The target is a PqqD family protein from the Terrabacteria group.

Target sequence: MKISKEFMLREIAGEYIVVPTGQAVFRFMGLITVNEVGAFLWETLQNQACTEQQLTNLVCEMYQVEEKVARQDVEEFVKALKEREILE

Starting minibinder sequence: MSEKERKEQEETLELVREVLIAVLNSYTEEEKEAAKTPAGSEHFVEFAEKLIALAKALVKTKSGKKAKRLKKEIGQIGKKLIRKLKKLIQ

The two are predicted to dock like this:
Amino acid sequence: MKISKEFMLREIAGEYIVVPTGQAVFRFMGLITVNEVGAFLWETLQNQACTEQQLTNLVCEMYQVEEKVARQDVEEFVKALKEREILE
Amino acid sequence: MSEKERKEQEETLELVREVLIAVLNSYTEEEKEAAKTPAGSEHFVEFAEKLIALAKALVKTKSGKKAKRLKKEIGQIGKKLIRKLKKLIQ
């Protein structure tokens, strides 16, 4: 799975905001907020295709958390993106 | 983050969404096509950045005078986006 480059990640006024661009603006018609971990996952998926397990491993390495915690966060993140049809 | 800050963030994003949808729905077909170009995307991102900052300030203020000014500024940046898109149509 990966994220289209039709979205721009910005830190604006102390928040991580994903701004749709190009055709994605009209498909999505909104903005997405993410926390710091979500911003990391978003940027990762924009640069390379990853499985949920690969994302879980990256969160464990980056944030020094147990795999179960990382997996739950990744699963919730991925579910939210699938429901919004953002994933490629 | 405090409960107050979380509520303000939610209110800010809802206001941003409402303004964004209104602007997108106002586009002519030519403006819609211009918005999809790289230059149009850049203009939209600039608009979104300014909108988020203004909306955050609007949600936080308790001054009716400042609130009126911020609402006016939000309208102005929306009109500026449309003008920039029109220039791309030529």

All structures and outcomes here were computed by a predictive model, and none was confirmed by experiment.

The first round mutated the binder from S to Y at position 41 and from F to I at position 44, and the variant scored below the start. In the binder's third helix, S41 had hydrogen-bonded to the backbone of target G22, while F44 had rested against target V19 and V25. The variant could not be placed reliably, so its contacts were unknown and neither mutation could be singled out.

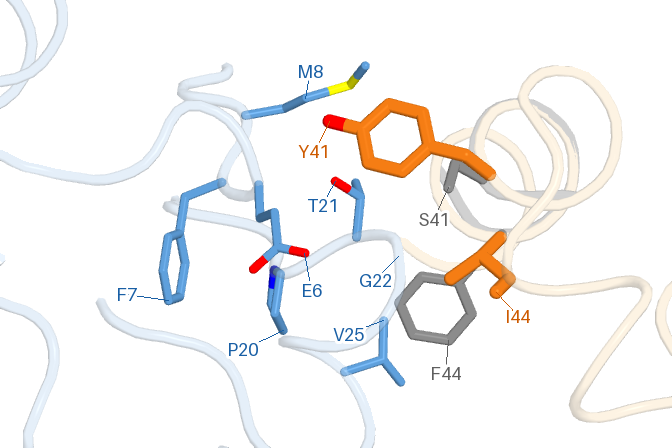
S to Y at position 41 and F to I at position 44, overlaid on the starting pose near target M8, G22 and V25, with old side chains gray, new ones orange and target residues blue. These views use one predicted model apiece and draw its polar contacts as dashes; some don't hold up in repeat predictions, and the text doesn't count them.

Round two combined K to L at position 32 with E to L at position 49, for a predicted loss. Binder K32 had touched target F26, and E49 had formed a salt bridge with target R10. No trustworthy pose emerged, but leucine cannot pair with a charge, which may have contributed.

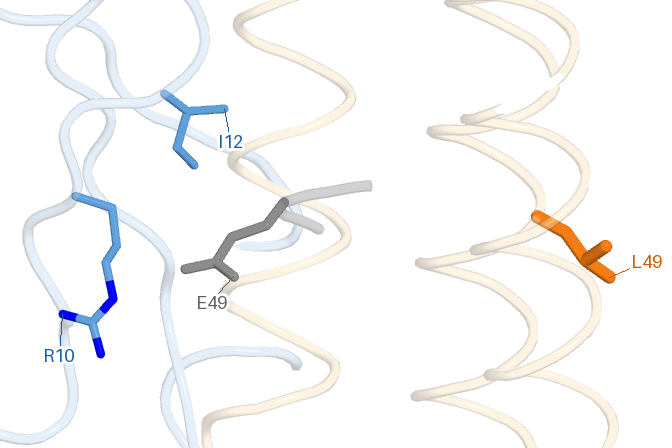
E to L at position 49, overlaid on the starting pose beside target R10 and I12.

With K to L at position 36 and E to F at position 49, computed binding again went down. Binder K36 had lain along target G22, Q23 and F26. The new contacts were uncertain, although this variant shared with the previous one the removal of the acid facing target R10.

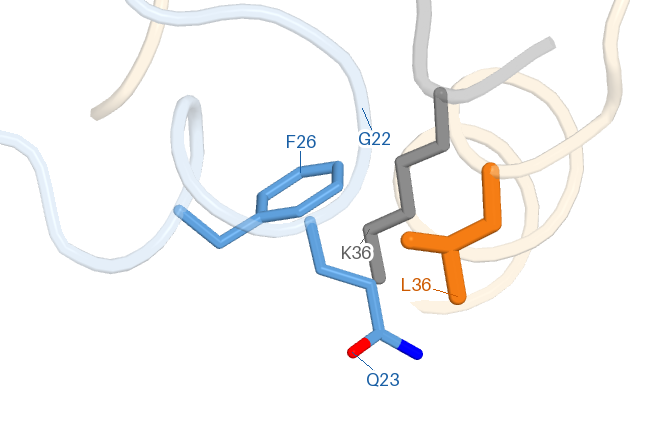
K to L at position 36, with target G22, Q23 and F26.

Round four, V to I at position 16 with F to A at position 44, was computed to be unfavorable. Binder V16 had contacted target L31. The variant's placement was unresolved, but trimming F44 to a methyl group plausibly left target V19 and V25 less covered. The starting design remained the current lead.

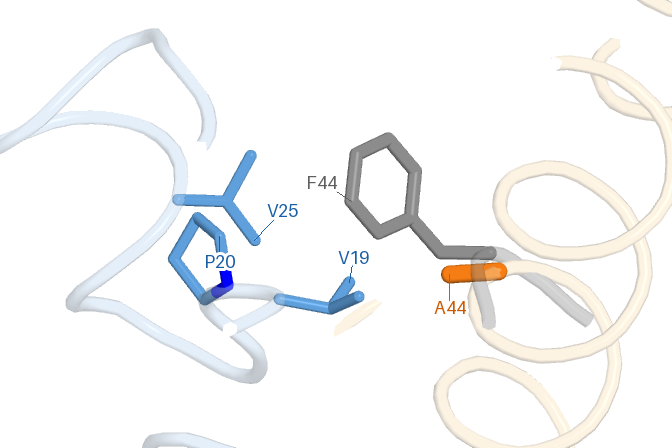
F to A at position 44, overlaid on the starting pose near target V19, P20 and V25.

A single mutation, Q to R at position 9, brought a large predicted gain. In the binder's first helix, glutamine had hydrogen-bonded to target E15. Arginine formed a salt bridge with that glutamate and also reached the backbone of target A13, suggesting that both its charge and its length helped. Binder L13 gained contacts with target I12 and E15, and binder R17 met target L31 as V16 lost it. This variant became the current lead.

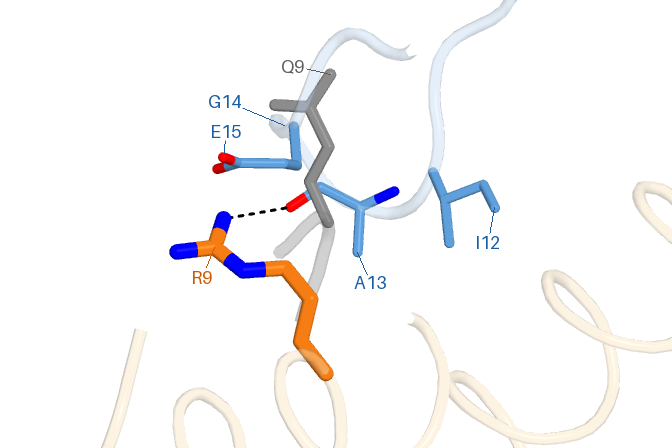
Q to R at position 9, with the old binder overlaid on the new pose near target A13 and E15.

Round six paired L to I at position 20 with I to F at position 52 and scored far below the current lead. Binder L20 had packed against target V19 and L31, and I52 against target R10, I12 and I17. Both replacements were still hydrophobic, and without a dependable pose the contacts could not explain the drop.

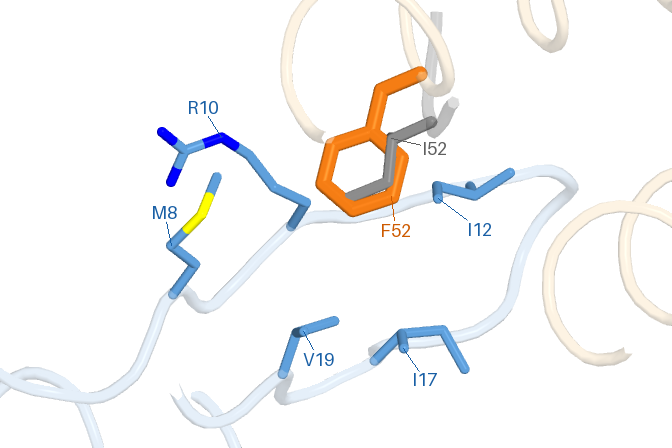
I to F at position 52, with target R10, I12 and I17.

Next came L to P at position 24 and A to E at position 35, a large predicted loss. Binder L24 had met target V25 and M29, while A35 had only grazed target F26. The modelled arrangement was unreliable. Proline may have disturbed the first helix, or glutamate may have been poorly suited to a spot beside an aromatic ring.

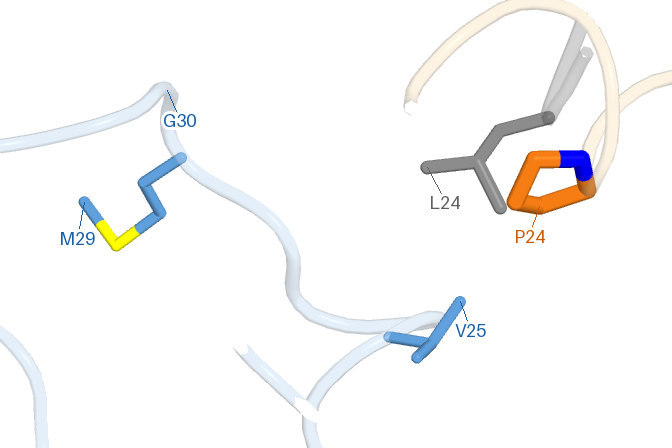
L to P at position 24, with target V25, M29 and G30.

In round eight, L to H at position 20 sent computed binding sharply down. Leucine had sat against target V19 and L31, whereas histidine found no consistent partner. The binder shifted, and its R9 lost the hydrogen bond to target A13. Because this mutation stood alone, it suggested that a polar ring was a poor substitute for an aliphatic side chain on this hydrophobic patch.

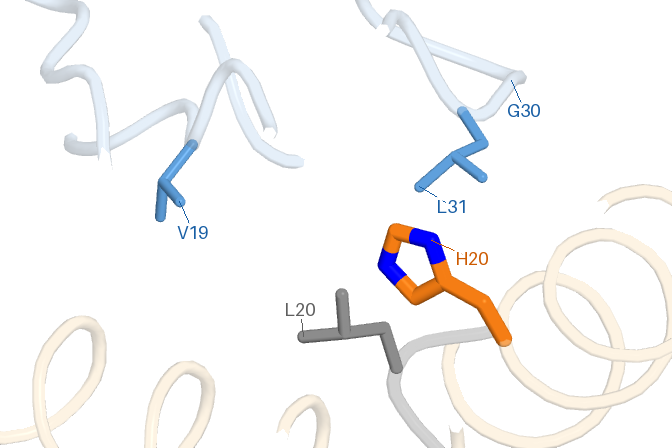
L to H at position 20, with target V19, G30 and L31.

Round nine joined V to S at position 16 with I to F at position 52 and scored above the current lead. Binder F52 kept the contacts with target I12 and I17, left target R10, and extended to target E15, L31 and T33. Binder S16 brushed target L31, where valine had held no stable contact. The pose moved, taking binder R9 from target A13 to T33 and bringing binder L13 onto target L31 and I32.

The broad ring may have covered the target's strands better, although neither mutation was tested alone. The same phenylalanine had been in the losing pair of round six, a reminder that a pair's result is not a verdict on each member. Both mutations were carried forward.

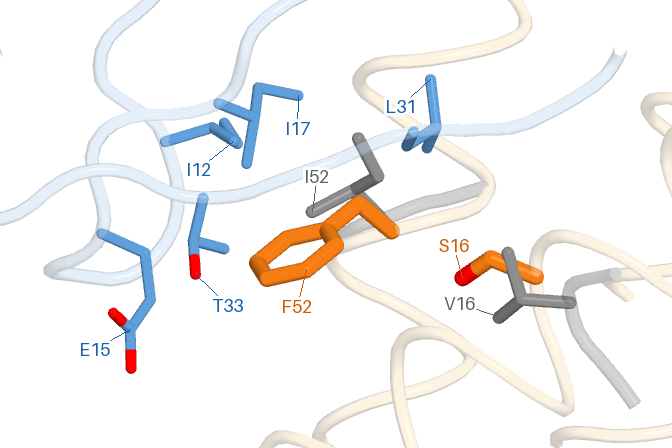
I to F at position 52 and V to S at position 16, with the old binder overlaid on the new pose near target I12, I17, L31 and T33.

Mutating L to F at position 24 and K to H at position 56 was computed to be strongly unfavorable. Binder K56 had made a salt bridge with target E15 and a hydrogen bond to the backbone of target A13. Histidine, shorter and mostly neutral, merely touched that alanine. At binder position 24, the ring kept target M29 but traded V25 for F26. Either the lost polar bonds or the altered packing could have been responsible.

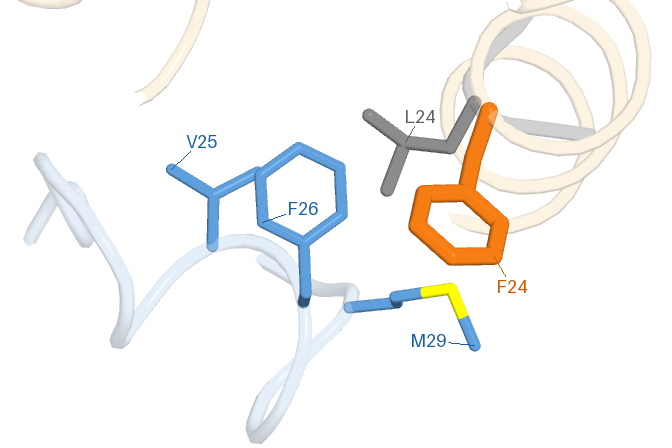
L to F at position 24, with target V25, F26 and M29.

Round eleven introduced K to F at position 32 and E to Y at position 49, and scored far below the current lead. Binder position 32 contacted target F26 with either side chain. Binder Y49, however, lay against target I12, and the salt bridge with target R10 was gone. Three losing variants had now removed E49, which pointed to the value of that charge pair, though each had carried a second mutation.

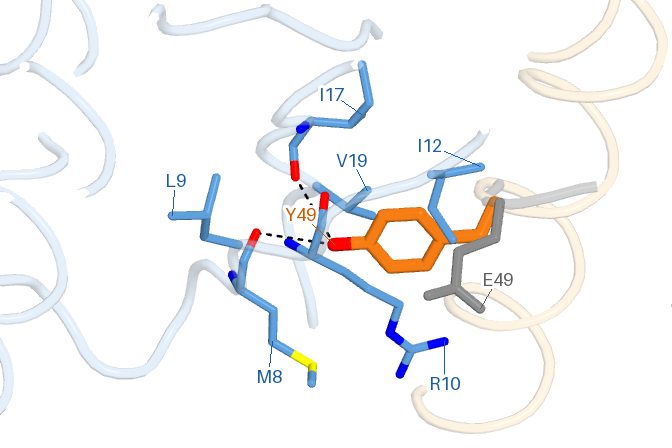
E to Y at position 49, with target R10, I12 and their neighbors.

L to I at position 20, together with Y to M at position 27, gave a predicted gain. Binder I20 touched target M29, G30 and L31 just as leucine had, and M27, in a binder loop, took over tyrosine's contact with target F26. Binder K36 picked up target G22, but such similar contacts did little to explain the gain. Both mutations entered the current lead, which now held the two substitutions rejected in round six, this time alongside S16 and M27. Their effect apparently depended on the surrounding sequence.

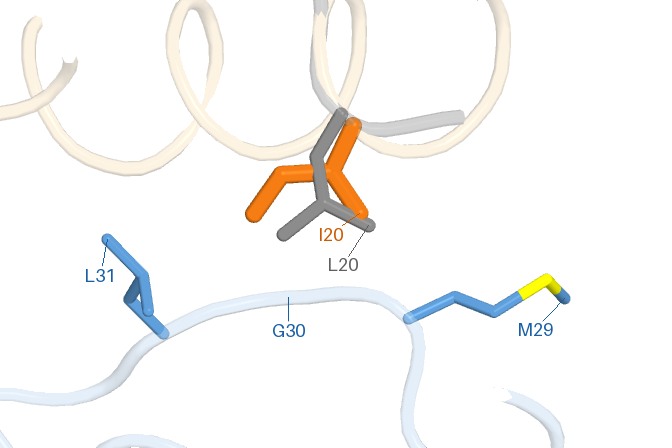
L to I at position 20, with target M29, G30 and L31.

In round thirteen, R to N at position 9 and S to F at position 16 drove computed binding far down. Binder N9 touched target A13 but offered no salt bridge to target E15. The bulky F16 reached target I12, I17, V19 and L31, while the pose shifted and binder L13 left target L31, I32 and T33. Wider contact at one position may have come at a neighbor's expense, on top of the lost charge.

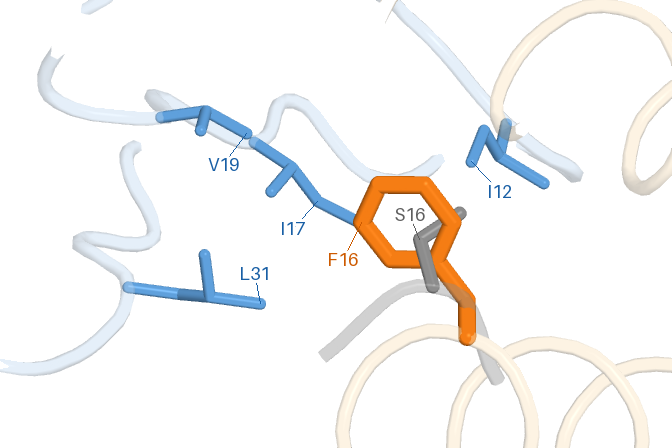
S to F at position 16, with the old binder overlaid on the new pose near target I12, I17, V19 and L31.

S to A at position 16, on its own, scored about level with the current lead and was not kept. Both side chains only skimmed target L31, so the serine hydroxyl appeared to contribute little.

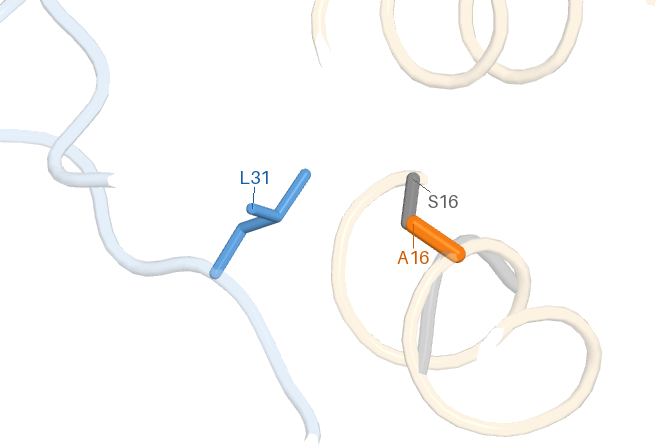
S to A at position 16, beside target L31.

Round fifteen, K to S at position 36, left computed binding essentially unchanged. Lysine had stretched across target G22, Q23 and F26, whereas serine kept the glycine contact and hydrogen-bonded to the glutamine. The new bond may have offset the lost packing. The current lead retained K36.

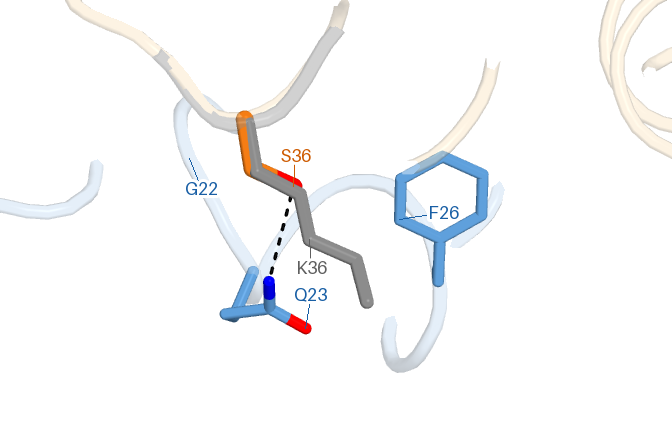
K to S at position 36, with target G22, Q23 and F26.

A large predicted loss followed V to S at position 45 and F to Y at position 52. Binder V45 had leaned on target R10, which serine scarcely reached. Binder Y52 kept the ring's contacts and added a hydrogen bond to target E15, but K56 lost its bond to target A13 and L24 lost target M29. Both mutations put hydroxyls at previously nonpolar positions, and either could have cost more than the new bond returned.

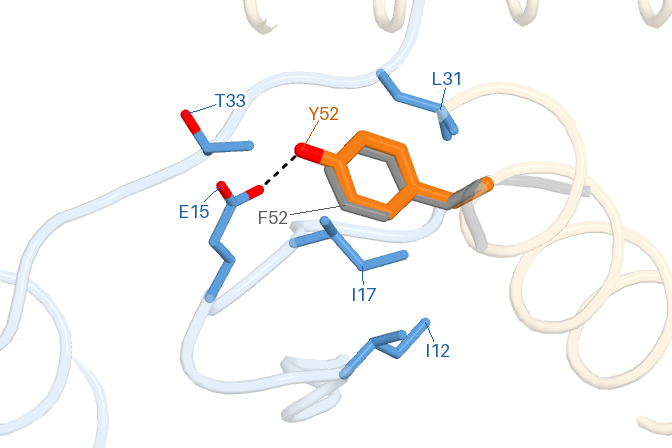
F to Y at position 52, with target I12, E15, I17, L31 and T33.

S to D at position 16 was computed to be roughly neutral. Aspartate met target L31 more fully than serine had, while binder A48 gained target L31 and F52 gained target A13. These added contacts brought no clear benefit, and S16 stayed.

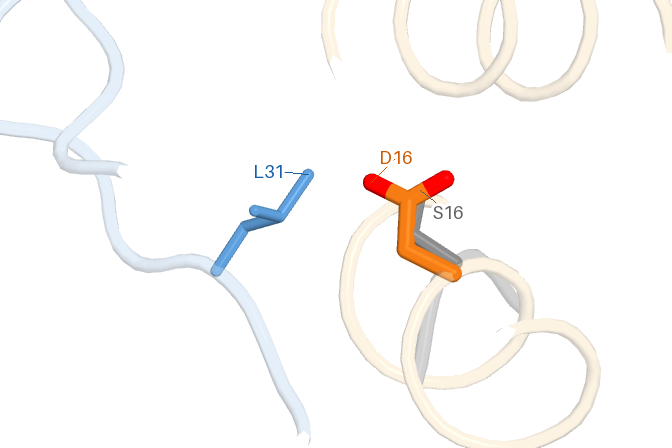
S to D at position 16, beside target L31.

Round eighteen combined R to K at position 9 with A to I at position 35 and scored on a par with the current lead. Binder K9 preserved the salt bridge with target E15 and the contact with target T33, suggesting that either long, positive side chain could serve. Binder I35 touched target F26 as alanine had, while M27 lost that contact. Neither mutation was adopted.

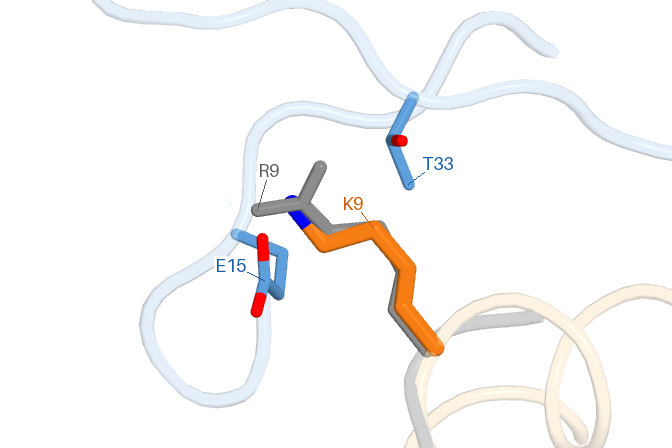
R to K at position 9, with target E15 and T33.

The best design overall came from round twelve and scored far above the start, with a confidently predicted interface. It carried Q to R at position 9, V to S at position 16, L to I at position 20, Y to M at position 27 and I to F at position 52.

Final sequence: MSEKERKEREETLELSREVIIAVLNSMTEEEKEAAKTPAGSEHFVEFAEKLFALAKALVKTKSGKKAKRLKKEIGQIGKKLIRKLKKLIQ

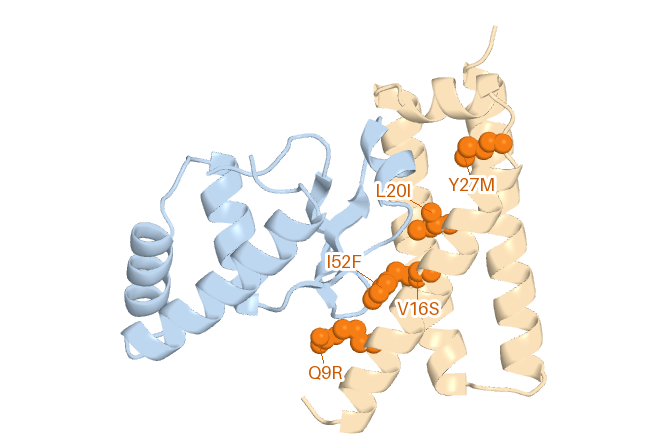
The whole final complex, with the target pale blue, the binder pale orange and side chains that differ from the start as orange spheres.

Taken together, the predictions favored a binder that covered the target's hydrophobic strands and matched the charges beside them. Binder L13, I20, F44 and F52 supplied nonpolar cover over target I12, I17, V19 and L31, with an aliphatic side chain preferred to histidine at position 20. The clearest single benefit came from a long, positive residue at binder position 9, facing target E15. Binder K56 paired with the same glutamate and E49 with target R10, although support for those two came only from double mutations. Binder L24, M27, K32, A35 and K36 surrounded target F26, while binder R17 and S41 hydrogen-bonded to the target's backbone.

The predictions tolerated serine, alanine or aspartate at binder position 16, and serine at position 36. They disfavored variants that removed the charges at positions 9, 49 or 56, shrank F44, put proline or phenylalanine at position 24, placed a large ring at position 16, or added hydroxyls at positions 45 and 52. Those warnings all rested on paired mutations, and as positions 20 and 52 showed, substitutions that scored poorly in one sequence could still suit another.